The target was a DUF4440 domain-containing protein from an unclassified Rhodococcus.

Target sequence: MAIEHVIGLEKALLDPATRSSQTELDRLLDPSFEEIGASGRLWTRREMIAALIDAPESEPIKSANFNGRRIADDIVHVTYETWHEDRHARRSSWWRRVDAGWTLLFHQGTPIQAVARKRSADIKTALPR

Starting nanobody, numbered sequentially along the chain: QVQLVESGGGLVQTGDSLRLSCAASGRTLDVYLMGWFRQAPGKERELVAAIDDFFGPAYYADFAKGRFTISRDNAKNMLYLRMSSLKPEDTAVYYCAAKIPSGEKATVETFNYWGQGTQVTVSS

This is the structural model for those sequences.
């Protein structure tokens, strides 16, 4: 179905072979694609493709907990989590149906930080910062 | 144009840990692929680790995997390299560097901006 197909495309974008391929990135990224980086900076499609090609070869990104929702006839929203070493993030992607398939319209990763278990309990009684 | 200043180097013993810092000014680090390089006496400068703005994979050279961790603090505009289980062969000048995304694979030749370096010496 469309949701499972789109999740498959999201997983393909995590593959180092796809992330280093101009041809695959051109196929999968919508002409209007944007991403919000960890800093809050908005990255354009062209900037993002350049950044991905620039990157040194890396270990595969581990991922899990994929959830897809059909928001509109032509929009699928995907959420999931990734892990690479000590870096853990929750990710949100919006995919748009185009003629022959689906393209990624928007992506954002948000860090998930480890919190000491004692401090997690303390946080329930402390003022937020 | 970004200016980069490394600190935190010094003399340590085999097995010790050390954290290098790189303070950036003139531009925020989020626009760059950021990297740490090192150069041992008589050897070529080599990439140690790299990190971008996306929480994607950090890159590590084989000698660094499992021992070194690259990170950054956007609020302080700082890049870090935590080094653990240090060995005498890790003795080198360590450089912070920044690359403008260009569609060219990251190498020592394609990084645009460099710090002055900080010496790390690991004794037996």
């Amino acid at each position: 179905m469309a949701i499972e197909h789109v999740i498959g495309l999201e997983k393909a974008l995590l593959d180092p072979a796809t992330r280093s391929s101009q041809t695959e990135l051109d196929r999968l990224l919508d002409p209007s694609f944007e991403e919000i980086g960890a800093s809050g900076r908005l990255w354009t499609r062209r900037e993002m493709i350049a950044a991905l090609i620039d990157a040194p070869e890396s270990e595969p990104i581990k991922s899990a907990n994929f959830n897809g929702r059909r928001i509109a006839d032509d929009i699928v929203h995907v959420t999931y989590e990734t892990w690479h070493e000590d870096r853990h993030a929750r990710r949100s992607s919006w995919w748009r149906r185009v003629d022959a398939g689906w393209t990624l319209l928007f992506h954002q990763g948000t860090p998930i930080q480890a919190v000491a278990r004692k401090r997690s309990a303390d946080i329930k009684t402390a003022l937020p910062r | 144009q970004v200016q980069l200043v490394e600190s935190g180097g010094g003399l340590v013993q085999t097995g010790d840990s050390l954290r290098l810092s790189c303070a950036a000014s003139g531009r925020t680090l989020d626009v760059y692929l950021m990297g740490w390089f090192r150069q041992a006496p008589g050897k070529e400068r080599e990439l140690v680790a790299a990190i971008d703005d996306f929480f994607g994979p950090a890159y590590y050279a084989d000698f660094a995997k499992g021992r070194f961790t690259i990170s950054r603090d956007n609020a302080k505009n700082m890049l870090y390299l935590r080094m653990s289980s240090l060995k005498p062969e890790d003795t080198a000048v360590y450089y912070c560097a920044a690359k403008i995304p260009s569609g060219e694979k990251a190498t020592v030749e394609t990084f645009n901006y460099w710090g002055q370096g900080t010496q790390v010496t690991v004794s037996s």

All structures and outcomes here were computed, and none was confirmed by experiment.

## Design 1: D30N, D53G, G56P

In the binder, D30 and D53 hydrogen-bonded to target S39, D53 also bonded to target A38 and W43, and the G56 backbone bonded to target R87. The predicted effect of D30N, D53G and G56P was highly unfavorable for binding. No reliable pose emerged. Removing the D53 side chain or stiffening CDR2 with proline may have contributed.

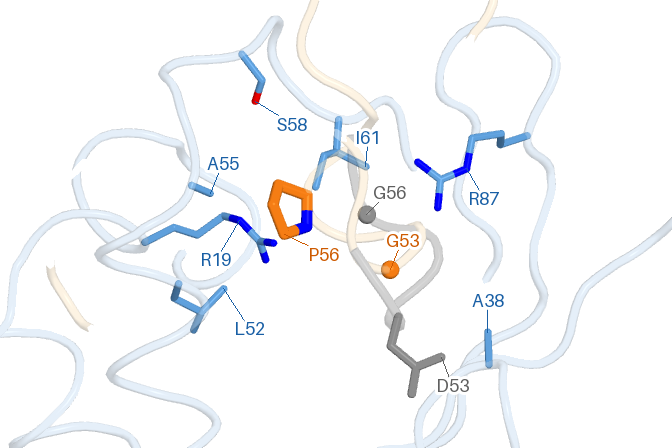
D53G and G56P overlaid on the earlier pose near target A38 and R87, with old side chains gray, new ones orange and target residues blue. Throughout, dashed lines are the polar contacts of just the one model drawn; a bond that most other predictions lack is treated as absent in the text.

## Design 2: F55Y

Binder F55 rested against target A38, A89 and P111. The F55Y variant was predicted to engage the target far less strongly than the running best did. Its placement was uncertain, but the added hydroxyl may have been costly to bury without a well-placed partner.

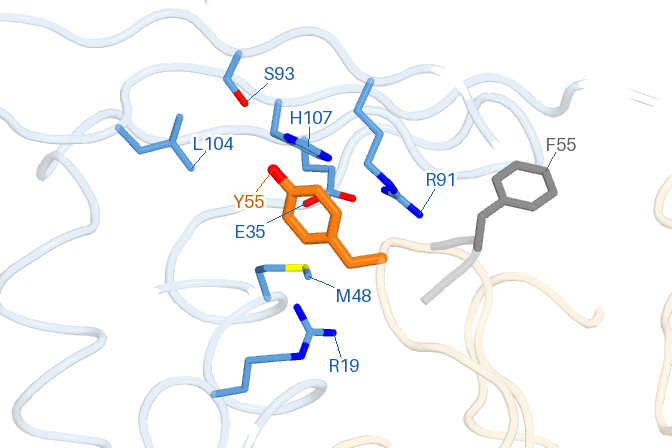
F55Y overlaid on the earlier pose near target E35, R91 and H107.

## Design 3: D30N, L33V, G56H

Binder D30 contacted target S39 and R41, L33 grazed target D54 and P56, and G56 bonded to target R87. Relative to the running best, D30N, L33V and G56H greatly weakened the predicted association. Without a dependable pose, the cause remained unclear.

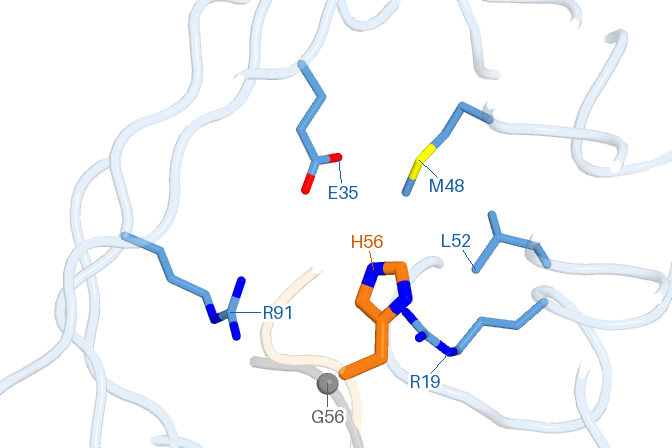
G56H with target R19, E35 and R91.

## Design 4: A58S, Y59I

The binder's A58 backbone bonded to target H84, while Y59 lay against target P56 and E57. Together, A58S and Y59I were computed to be very unfavorable for binding. The binder could not be placed reliably. Branched isoleucine may have been a poor substitute for a flat ring against proline.

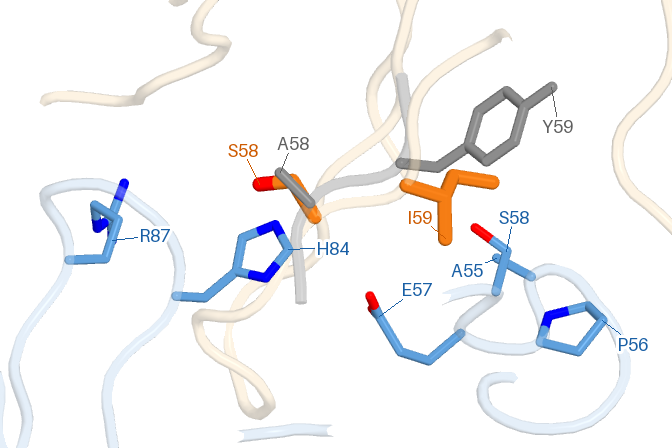
A58S and Y59I with target P56, E57 and H84.

## Design 5: F54W

Binder F54 nestled against target W43, M48 and A51, and its backbone bonded to target R91. The F54W variant engaged the target much less strongly in the model than the running best did. Tryptophan kept target M48 and reached L52 but lost the other partners, suggesting that the larger ring fitted this hydrophobic patch poorly.

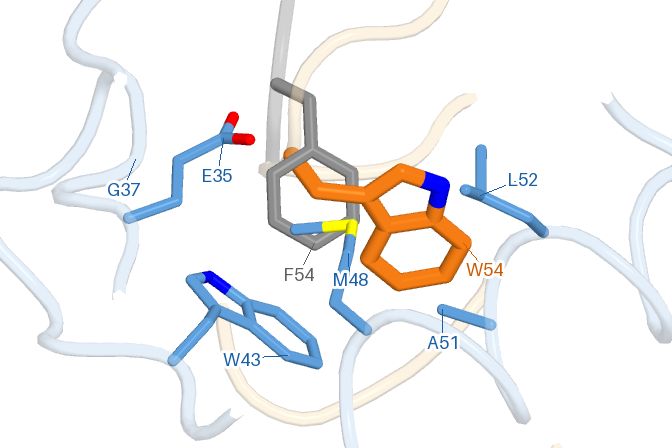
F54W with target W43, M48, A51 and L52.

## Design 6: A58N, G103M, K105I

Binder A58, G103 and K105 hydrogen-bonded to target H84, D54 and A55, respectively. A58N, G103M and K105I sharply weakened the modelled association relative to the running best. No trustworthy structure resulted, and no single edit could be blamed.

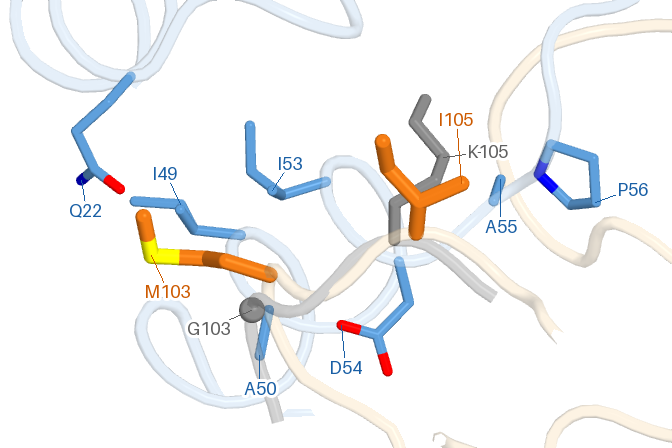
G103M and K105I overlaid on the earlier pose near target I53, D54 and A55.

## Design 7: D53E, F55M, P57K

Binder D53 bonded to target S39 and W43, F55 touched target A38, and P57 met target S58, I61 and H84. The expected effect of D53E, F55M and P57K on binding was strongly unfavorable. The pose was unresolved, though exchanging both an aromatic ring and a proline for flexible chains may have loosened CDR2.

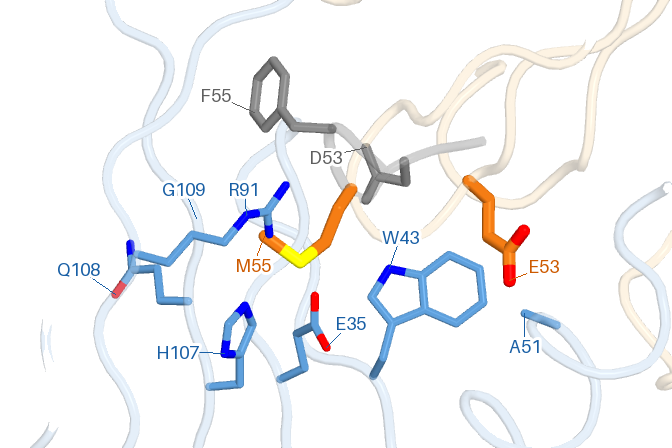
D53E and F55M overlaid on the earlier pose near target E35, W43 and R91.

## Design 8: F55W, G56D, P57L

Binder F55 touched target A38, A89 and P111, G56 offered target R87 only its backbone, and P57 sat against target S58, I61 and H84. The variant with F55W, G56D and P57L was predicted to engage the target more strongly than the running best did, and all three edits were carried forward.

The pose shifted. Binder W55 settled against target L14, I61, R91 and H107 and hydrogen-bonded to target E35. Binder D56 added a salt bridge to target R87, while L57 retained target I61 and H84. The indole's broad face and NH donor, along with the new charge pair, plausibly helped, although no edit was tested alone.

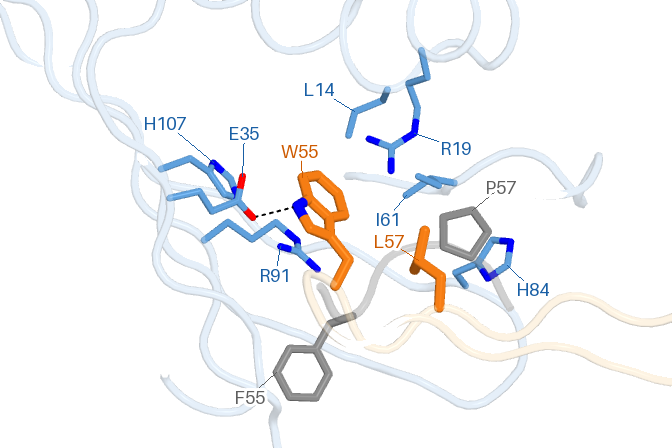
F55W and P57L with target L14, E35, I61, H84 and H107.

## Design 9: D53E, D56S, Y59A

Binder D53 now bonded to target A38 and S39, D56 paired with target R87, and Y59 covered target A55, P56 and S58. Relative to the running best, D53E, D56S and Y59A severely weakened the computed association. Binder E53 touched target W43 without the former hydrogen bonds, S56 lacked the salt bridge, and A59 lost target A55. Any of these losses could have mattered.

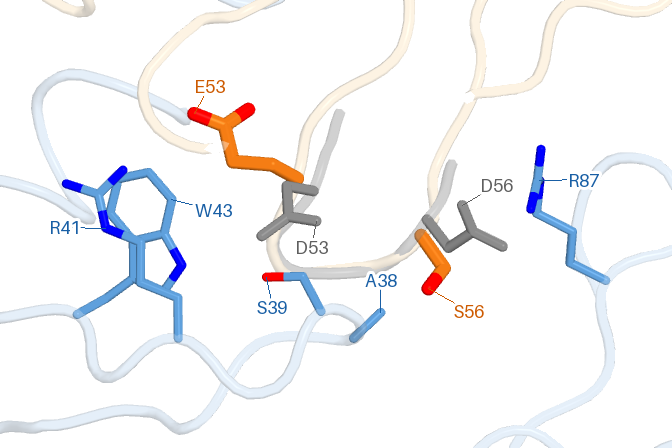
D53E and D56S with target A38, S39, W43 and R87.

## Design 10: F54L, A58T, E104K

Binder F54 contacted target W43, M48, A51 and L52, while the backbones of A58 and E104 bonded to target H84 and D54. The predicted effect of F54L, A58T and E104K was roughly neutral for binding, and they were not kept. Binder L54 met target E35, W43 and M48, T58 lost its bond, and K104 preserved its own. Leucine apparently covered enough of the hydrophobic patch, unless opposing effects cancelled.

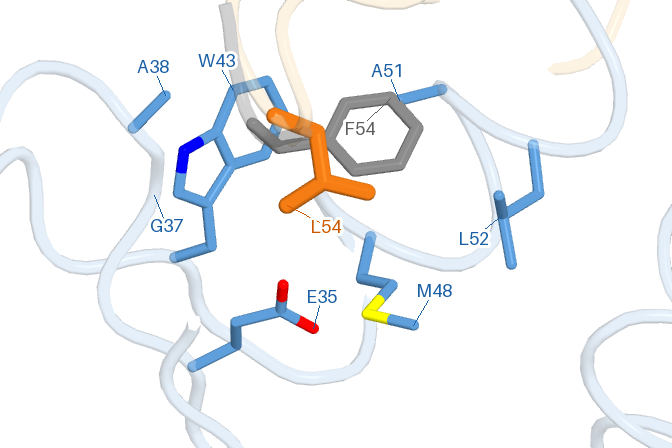
F54L with target E35, W43 and M48.

## Design 11: P101L

In CDR3, binder P101 leaned on A50 and A51 of a target helix. The P101L variant was computed to engage the target more strongly than the running best did, and took its place. Leucine additionally reached target W43 and E47, and binder Y32 gained contacts with target W43 and A51. The longer nonpolar side chain probably covered the helix face more fully.

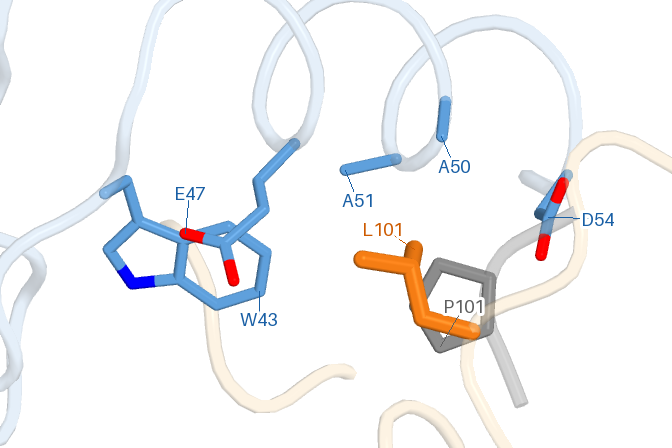
P101L with target W43, E47, A50 and A51.

## Design 12: G103K

Binder G103 bonded through its backbone to target D54. Relative to the running best, G103K weakened the predicted association. Lysine only brushed that aspartate, and the salt bridge from binder D56 to target R87 also disappeared. A positive charge near an acid seemingly did not replace the backbone bond.

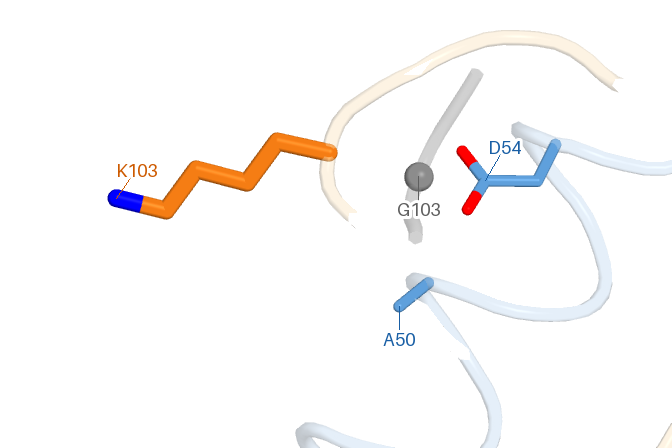
G103K with target A50 and D54.

## Design 13: L57K, S102R

Binder L57 touched target I61 and H84, and the S102 backbone bonded to target D54. In the model, L57K with S102R was highly unfavorable for binding. Binder K57 gained hydrogen bonds to target S58, E59 and H84, but R102 lost its bond to target D54. The new polar contacts may not have repaid the disturbance to CDR3.

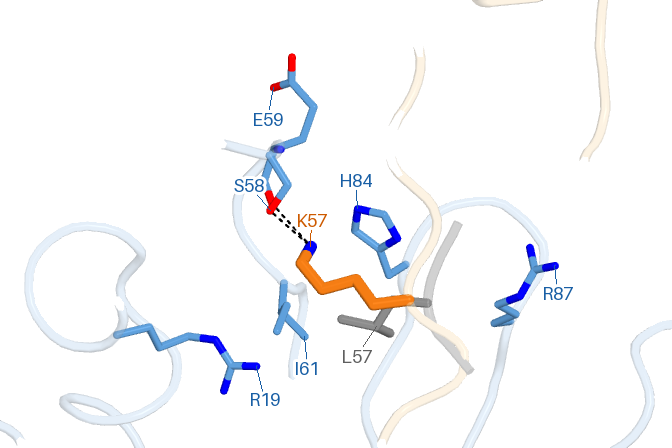
L57K with target S58, E59, I61 and H84.

## Design 14: L33N, E104K

Binder L33 lay against target P56, and the E104 backbone bonded to target D54. The L33N and E104K variant was expected to engage the target far less strongly than the running best did. Binder K104 kept the bond, whereas N33 scarcely reached the target. Lost nonpolar contact with the proline was a plausible cause, though L33N was not isolated.

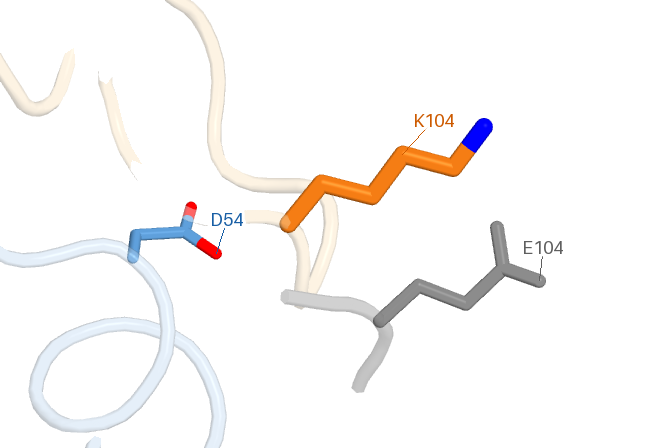
E104K with target D54.

## Design 15: G103M, E104K

Binder G103 and E104 both held target D54 through their backbones. Relative to the running best, G103M and E104K strengthened the modelled association, and both were carried forward.

The backbone bonds survived, and binder M103 spread across target Q22, I49, A50 and I53. A flexible, uncharged side chain likely suited this largely nonpolar helical surface. Credit still belonged to the pair, since neither was tried alone and each had appeared in a rejected combination.

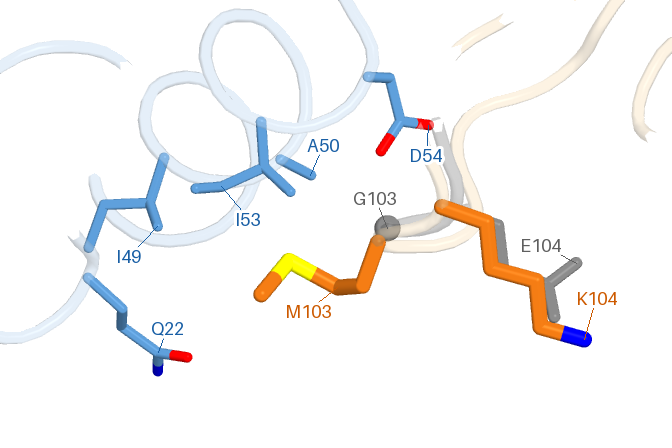
G103M and E104K with target Q22, I49, A50, I53 and D54.

## Design 16: A58N, K99P, L101P

Binder A58 skimmed the target around H84, K99 formed a salt bridge with target D54, and L101 covered target E47, A50 and A51. The computed effect of A58N, K99P and L101P was very unfavorable for binding. Binder N58 gained hydrogen bonds to target H84, D86 and R87, but the prolines gave up the salt bridge and helix packing, which probably mattered more.

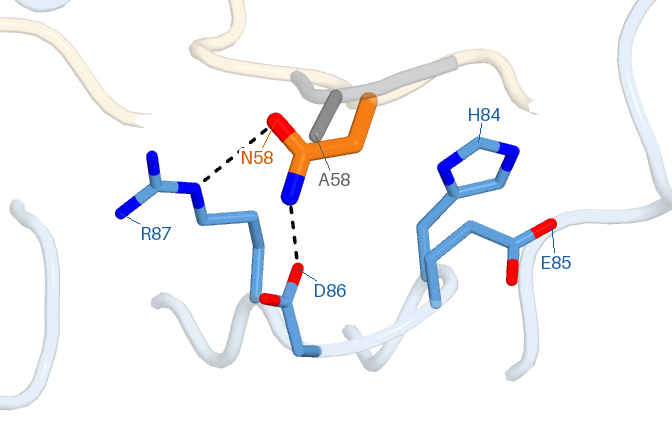
A58N with target H84, E85, D86 and R87.

## Design 17: F54S, L57D, S102D

Binder F54 occupied the patch around target W43 and M48, L57 touched target H84, and S102 bonded to target D54. With F54S, L57D and S102D, the binder was predicted to engage much less strongly than the running best did. No convincing pose was found. Lost hydrophobic contact and repulsion from target D54 were possible causes.

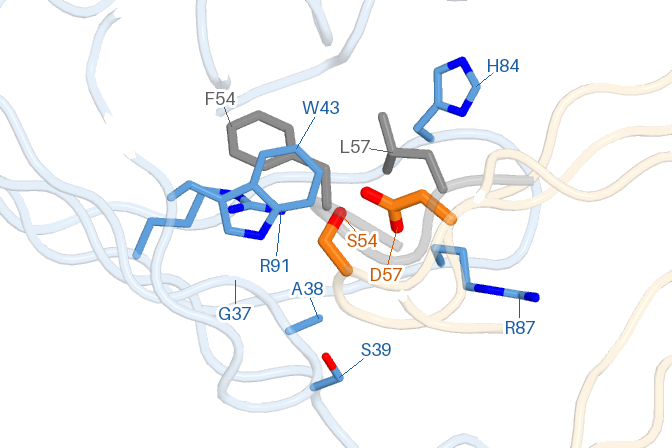
F54S and L57D overlaid on the earlier pose near target W43, H84 and R87.

## Design 18: M103L, A106R

Binder M103 lay across target Q22, I49, A50 and I53, while A106 bonded to the backbone of target D54 and touched target P56. Relative to the running best, M103L and A106R greatly weakened the predicted association. Binder L103 met target R46 and E47 instead, and R106 made no lasting contact. Arginine's bulk or leucine's branching may have displaced CDR3.

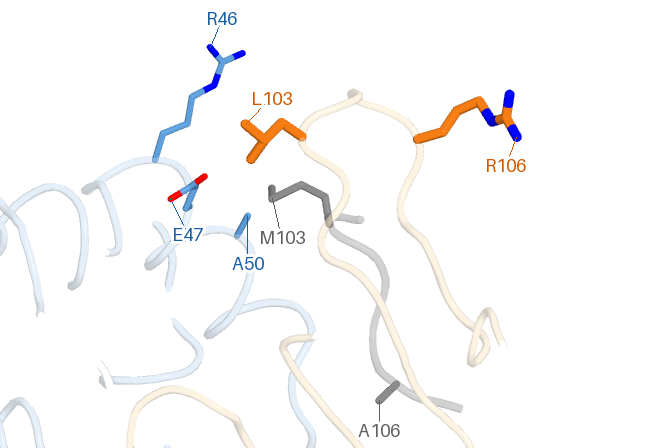
M103L and A106R near target R46, E47 and A50, with the old binder overlaid on the new pose.

## The overall best design

Design 15 was the best overall. It carried F55W, G56D, P57L, P101L, G103M and E104K, had a confidently modelled interface, and was predicted to bind far better than the starting nanobody.

Final sequence: QVQLVESGGGLVQTGDSLRLSCAASGRTLDVYLMGWFRQAPGKERELVAAIDDFWDLAYYADFAKGRFTISRDNAKNMLYLRMSSLKPEDTAVYYCAAKILSMKKATVETFNYWGQGTQVTVSS

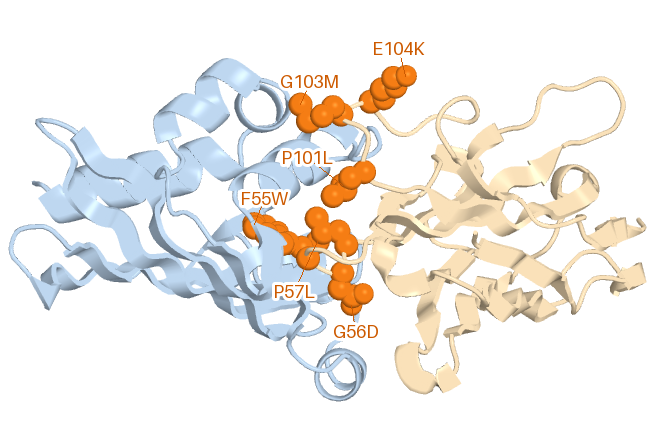
The final complex, with the target pale blue, the binder pale orange and side chains that differ from the start as orange spheres.

## What this target wanted from a binder

In CDR2, the predictions favored phenylalanine, or perhaps leucine, at position 54 against target W43 and M48. They also favored, as a group, tryptophan at 55 bonding to target E35, aspartate at 56 facing target R87, and leucine at 57 beside target H84. The best design retained binder D53 opposite target R41, and binder L33 and Y59 against target P56.

In CDR3, the predictions favored nonpolar coverage of the target helix by leucine at 101 and methionine at 103, the latter alongside K104. Target D54 was the polar anchor, held by a salt bridge from binder K99 and by the binder backbone at 102, 103, 104 and 106.

The predictions argued most directly against F54W, F55Y and G103K, each tested alone. They also disfavored combinations that made hydrophobic contact residues polar or disrupted the bonds to target D54, even when new hydrogen bonds formed elsewhere.